# Designing a nanobody against a DUF2007 domain-containing protein

The target, a DUF2007 domain-containing protein from Rikenellaceae: MKVVQKFDNAISANICKGVLEENGVPAFVLGENLVWSTGAVNTDLVSIEVVVDDSLYDEAMRILGSEPSGQEIRQN

The starting nanobody, numbered sequentially along the chain like the target: QVQLQESGGGLVQAGGSLRLSCAVSGITSSGYFSYWYRQAPGKQRELVAIIYRGVPPYYADSAKGRFTISRDNTKNTVYLQMDNLKPEDTAVYYCNAAWGGDIYWGQGTQVTVSS

Backbone model:
């Protein structure tokens, strides 16, 4: 499993999951229960993560339009 | 480097309107999540609205019917239109973006609503 995007709120994380699944990429939201367990909500100390299978990471990043910084991907 | 710059805050009378802007630089795609938080003195930070391409916007209950989030892709700018403002809306408003695996923060803009 690989993290495609971190969020500081569960609503955005679940929207992200929904977008990926609508495009055929299974996704999972991690850390939402930990936030509730600790009583921390929307803090810098807790990060909610959307994860996908490692083999689907590049496809997920393309679907989201969220390719890593510093490079524009063109033909080559 | 990703940068977010808020503007449009200020002092306004109750019942008035303000439009906040968040200029986004360093992201060349439209594929970022953008959202507004606000934090009033002595209170926890509150999510106000979320916008992402191709998905209906999300609004917190306190914002529904009064606030509208929108995005201008040609200016790479996210807006929060705030109508029928109440003193309870007084807070620092922060623009955030989630892109490329990371979260980015603006510095905040003060909104003060007087009665």
């Amino acid at each position: 499993m690989k993290v495609v995007q971190k969020f500081d709120n569960a609503i955005s994380a679940n929207i992200c999951k929904g977008v990926l699944e609508e495009n055929g990429v299974p996704a999972f939201v991690l850390g939402e229960n930990l936030v509730w367990s600790t009583g921390a909500v929307n803090t810098d100390l807790v990060s909610i993560e959307v994860v996908v299978d490692d083999s689907l990471y590049d496809e997920a990043m393309r679907i989201l339009g969220s390719e890593p910084s510093g490079q524009e991907i063109r033909q080559n | 480097q990703v940068q977010l710059q808020e503007s449009g805050g200020g002092l306004v009378q109750a019942g008035g309107s303000l439009r906040l802007s968040c200029a986004v630089s360093g992201i060349t795609s439209s594929g970022y999540f953008s959202y507004w938080y606000r934090q009033a003195p002595g209170k926890q930070r509150e999510l106000v609205a979320i916008i992402y391409r191709g998905v209906p916007p999300y609004y917190a209950d306190s914002a529904k019917g009064r606030f509208t989030i929108s995005r201008d892709n040609t200016k790479n700018t996210v807006y929060l239109q705030m109508d029928n403002l109440k003193p309870e809306d007084t807070a620092v408003y922060y623009c955030n973006a989630a892109w490329g695996g990371d979260i980015y923060w603006g510095q905040g803009t003060q909104v003060t609503v007087s009665s």

The structures and binding effects described here, however believable, were computed rather than measured.

## G101R

G101R, in the nanobody's CDR3, was predicted to be deleterious. The glycine's backbone had hydrogen-bonded to target Q5 and to the backbone of K6. Arginine lay against target V3 and K6 but gave up those bonds and brought its positive charge close to the lysine's. Either effect could have hurt, and the starting design remained the incumbent.

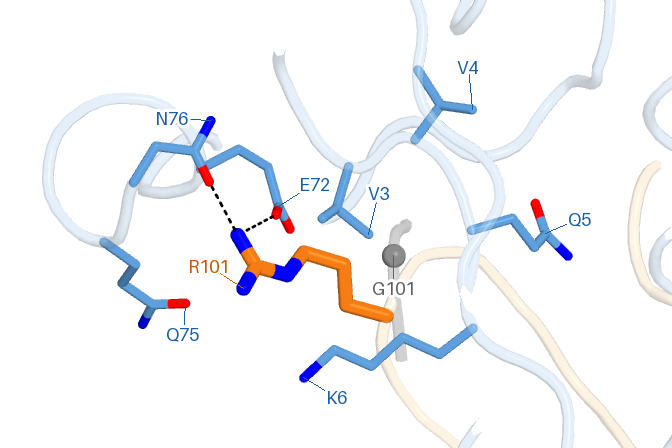
G101R beside target V3, Q5 and K6, with the old side chain in gray, the new one in orange and target residues in blue. Throughout, dashed lines are the polar contacts of just the one model drawn; the text goes by what most predictions agree on, which may be fewer bonds.

## W99N

Also in CDR3, W99N was predicted to be strongly deleterious. Tryptophan had rested against target S66 and P68, hydrogen-bonded to the backbone of G65, and used its own backbone to bond with Q5. The small, polar asparagine only grazed Q5 and S66, and the nanobody shifted on the target, suggesting that the large ring had helped anchor it.

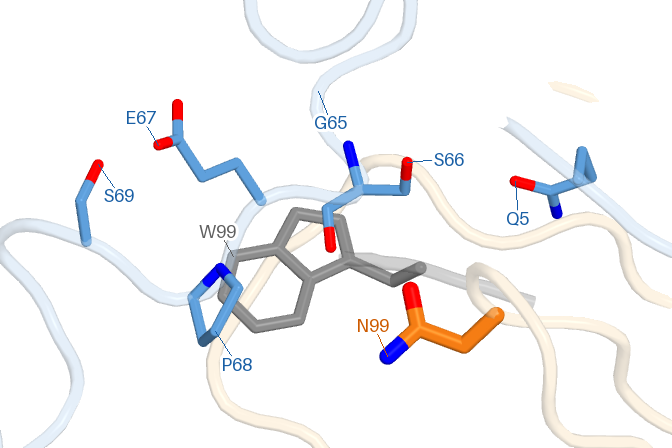
W99N with target Q5 and the stretch from G65 to S69.

## Y52I

The prediction for Y52I, in CDR2, was deleterious. Tyrosine had reached the target's helices, touching V19 and hydrogen-bonding to the backbone of L64. Isoleucine, shorter and with no hydroxyl, did neither and merely brushed target I15. A hydrophobic side chain alone was apparently not enough.

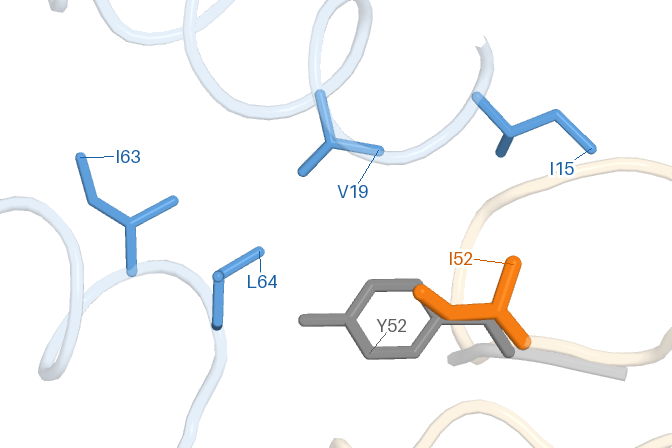
Y52I among target I15, V19, I63 and L64.

## W99L

W99L was predicted to be deleterious, though less so than W99N. Leucine kept contact with target S66 but lost P68 and the hydrogen bonds to Q5 and G65, while nanobody A98 and G100 gained backbone bonds to the target. Its hydrophobic bulk probably replaced part of what the ring had supplied.

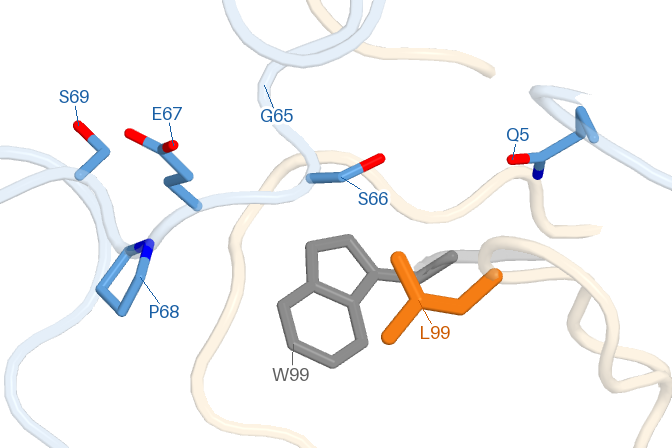
W99L near target Q5, G65, S66 and P68.

## F33G

In CDR1, F33G was predicted to be deleterious. Phenylalanine had nestled against a hydrophobic patch formed by target F7, I15 and C16, whereas glycine made no lasting contact. Nanobody Y52 picked up F7 and I15, perhaps compensating in part, but lost its bond to the backbone of target L64.

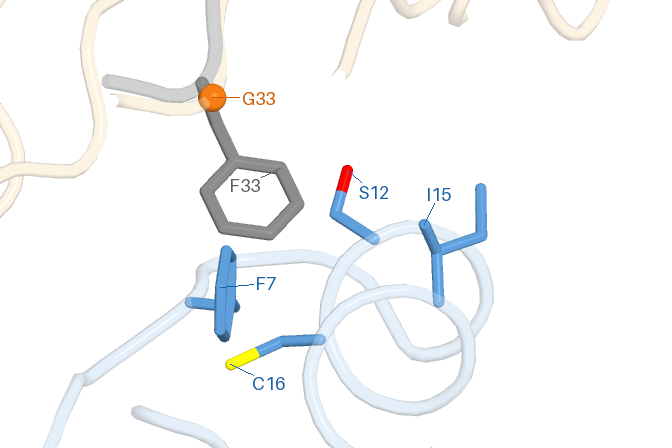
F33G facing target F7, S12, I15 and C16.

## N96E

N96E, at the start of CDR3, was predicted to be beneficial and became the incumbent. The contacts did not explain why. Asparagine had hydrogen-bonded to target D8, and glutamate replaced that bond with a nearby negative charge, normally an unfavorable trade.

Elsewhere, nanobody Y35 switched its hydrogen bond from target D8 to S12, F33 gained contact with S12, and Y37 lost part of its hold on D8. The same rearrangement had accompanied G101R and W99N, so it could hardly account for the gain alone.

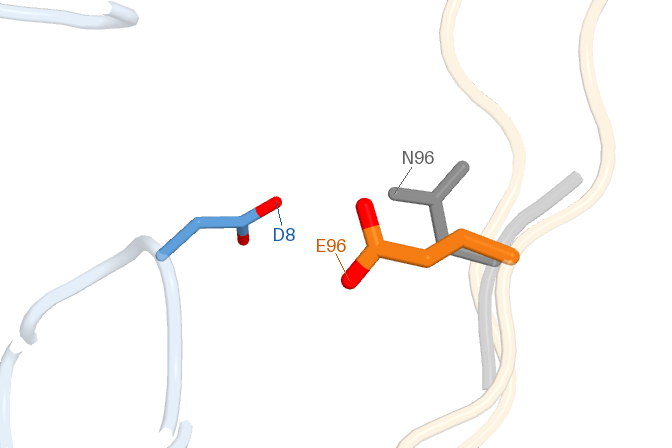
N96E next to target D8.

## I50P

On the N96E background, the CDR2 mutation I50P was predicted to be deleterious. Isoleucine had touched target I11, while proline met I15 instead, and nanobody Y35 moved its hydrogen bond back from target S12 to D8. Proline restricts the backbone and lacks an amide hydrogen, so it may have disturbed the local fold as well as the packing.

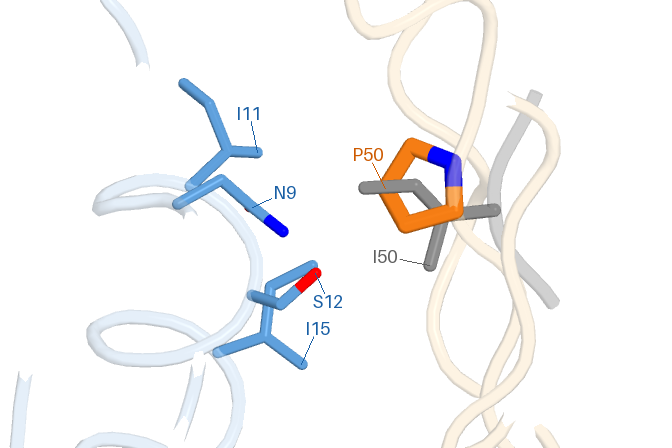
I50P with target N9, I11, S12 and I15.

## F33M

A strongly deleterious effect was predicted for F33M. Methionine reached the same target residues as phenylalanine, namely F7, S12, I15 and C16, although nanobody Y35 lost its bond to S12. So little change hardly explained so large a penalty. Possibly a flexible chain fitted the patch less snugly than a flat, rigid ring.

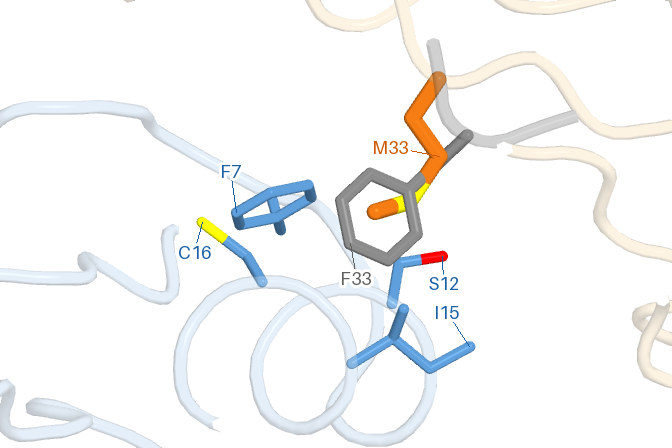
F33M against target F7, S12, I15 and C16.

## D102E

D102E, in CDR3, was predicted to be neutral. The longer glutamate kept the backbone hydrogen bond to target Q5 and added a salt bridge with K6. Nanobody R45 also paired with target D8, while I103 lost touch with it. Surface salt bridges often gain little over contact with water, which may be why nothing improved. The incumbent kept D102.

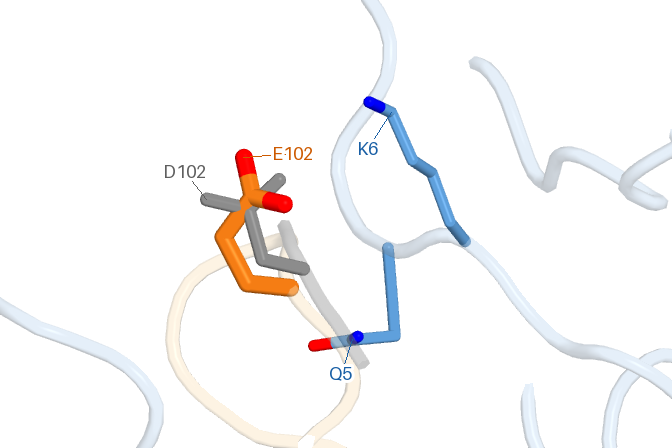
D102E alongside target Q5 and K6.

## Y58S

For Y58S, in CDR2, the predicted effect was neutral. Tyrosine had leaned on target I11, which serine scarcely reached, and nanobody L47 regained contact with target N9. The ring seemed dispensable, perhaps because nanobody I50 also covered I11. With no gain, the mutation was not carried forward.

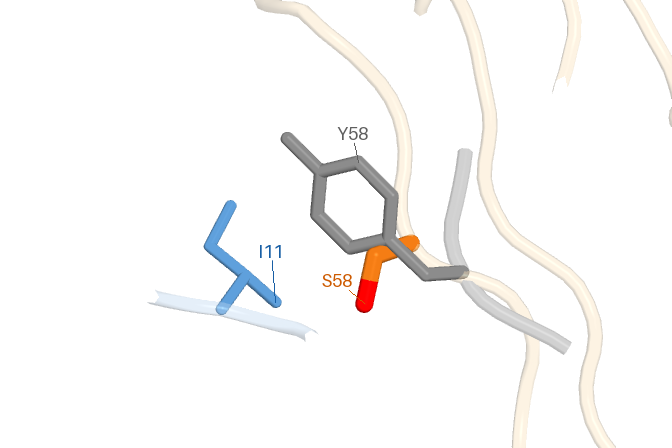
Y58S beside target I11.

## F33G revisited

With E96 now present, F33G was predicted to be strongly deleterious. Removing the ring erased this position's contacts with target F7, S12, I15 and C16, and the nanobody settled in a different position. Its Y35 and I50 picked up F7 and I15, but hydrogen bonds were lost from Y35 to target S12, from R53 to I63 and from G100 to Q5. The ring appeared to support the interface well beyond its own patch.

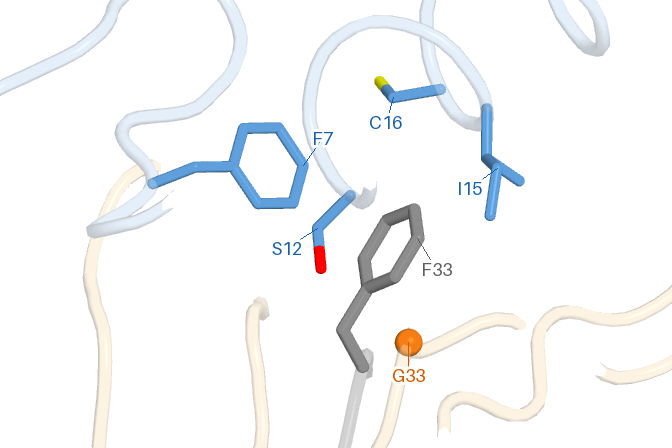
F33G in the N96E background, with target F7, S12, I15 and C16.

## F33Y

F33Y was predicted to be strongly deleterious. Tyrosine preserved phenylalanine's contacts and added a hydrogen bond to the backbone of target C16, while nanobody G100 lost its bond to target S66. Burying a hydroxyl in a tight, largely nonpolar site may have cost more than the new bond returned.

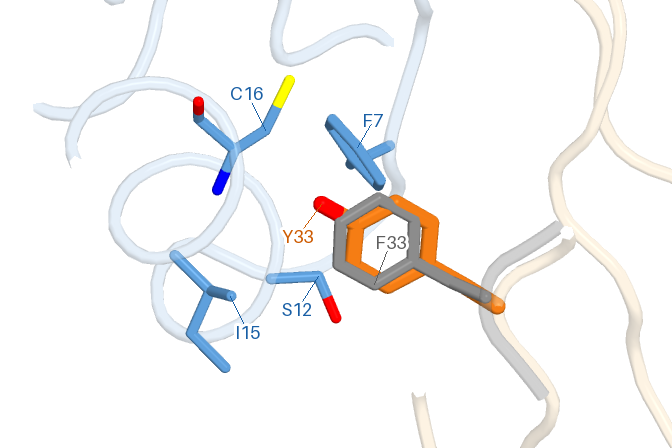
F33Y surrounded by target F7, S12, I15 and C16.

## W99Q

The CDR3 mutation W99Q was predicted to be strongly deleterious. Glutamine lost tryptophan's contacts with target S66 and P68 and its backbone bond to Q5, which it now only skimmed. The nanobody moved, with A98 leaving target Q5 and F7 and G100 losing its bond to S66. Both polar amides had now fared worse against their incumbents than leucine, consistent with a need for nonpolar bulk.

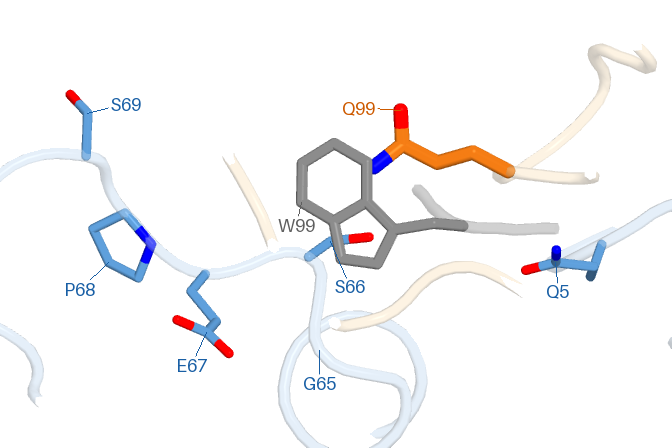
W99Q near target Q5, S66 and P68.

## F33W

F33W was predicted to be deleterious, but more mildly than methionine, glycine or tyrosine in the same background. Tryptophan met target F7, S12, I15 and C16 just as phenylalanine had, so the contacts offered no explanation. The larger ring may have kept useful aromatic packing while fitting less well.

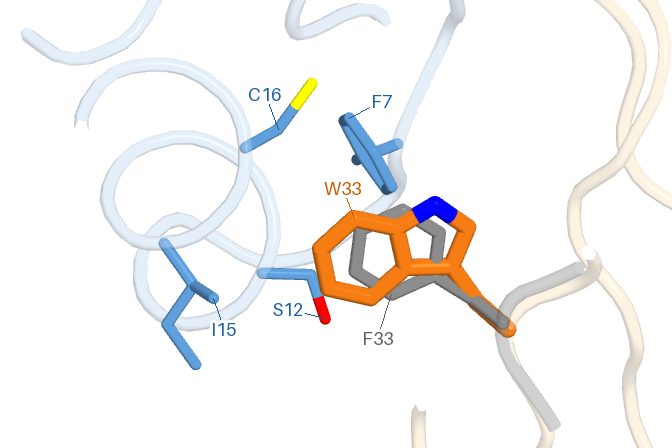
F33W at target F7, S12, I15 and C16.

## Y35V

In CDR1, Y35V was predicted to be beneficial. Tyrosine had pressed against target S12 and hydrogen-bonded to it, whereas valine came only lightly into contact with N9 and S12. Around it, nanobody Y37 gained packing with target D8, L47 with N9 and I50 with S12, while F33 let go of S12. Removing a bulky ring may have let these neighbors settle closer. N96E+Y35V became the incumbent.

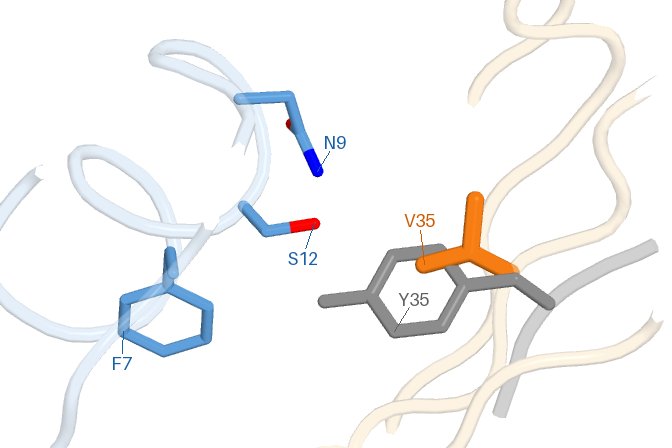
Y35V with target F7, N9 and S12.

## F33Y revisited

Alongside V35 and E96, F33Y was again predicted to be strongly deleterious. Tyrosine touched target F7, I15 and C16 as phenylalanine had, this time with no hydrogen bond. The contacts did not reveal the cost, but a poorly accommodated hydroxyl would fit both tyrosine variants. Shrinking nanobody residue 35 had not rescued it.

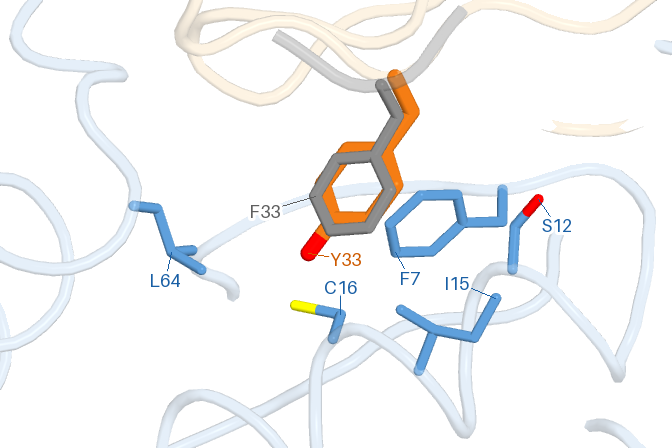
F33Y in the N96E+Y35V background, with target F7, S12, I15, C16 and L64.

## What this target wants from a binder

The best design overall was N96E+Y35V, which had a confidently modelled interface and was predicted to improve on the start: QVQLQESGGGLVQAGGSLRLSCAVSGITSSGYFSVWYRQAPGKQRELVAIIYRGVPPYYADSAKGRFTISRDNTKNTVYLQMDNLKPEDTAVYYCEAAWGGDIYWGQGTQVTVSS

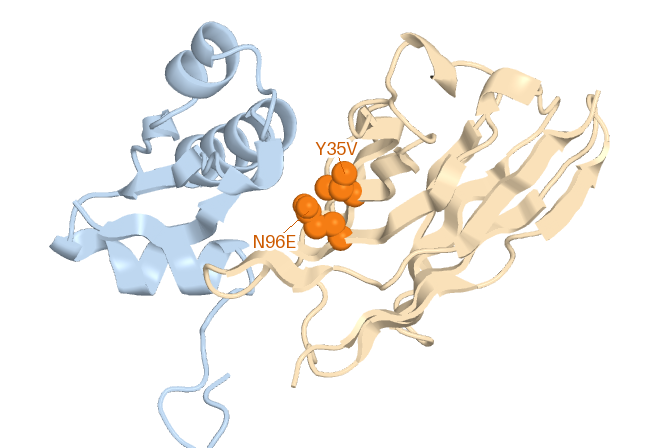
The final complex, with the target in pale blue, the nanobody in pale orange and the mutated side chains as orange spheres.

The predictions favored aromatic side chains at nanobody positions 33, 52 and 99. Position 33 needed phenylalanine against target F7, I15 and C16, and even its close relatives lost ground. Position 99 preferred tryptophan beside target G65 and S66, especially over polar amides. At 52, tyrosine spanned target V19 and the L64 backbone where isoleucine fell short.

The modelled interface also used the CDR3 backbone from W99 to D102 to bond with target Q5, K6 and S66, with glycine preferred to arginine at 101. Isoleucine was favored over proline at 50, beside target I11 and S12. Framework Y37 and R45 engaged target D8 in the final model, though neither was tested by mutation.

Valine was favored over tyrosine at nanobody position 35, and glutamate over asparagine at 96, the latter for unclear reasons. Positions 58 and 102 tolerated the substitutions tried. The predictions argued against replacing F33, shrinking W99 or Y52, putting proline at 50, or placing a positive charge at 101 beside target K6. They also warned against judging by polar bonds alone: adding one at 33 or 102 brought no predicted benefit, while both beneficial mutations gave one up.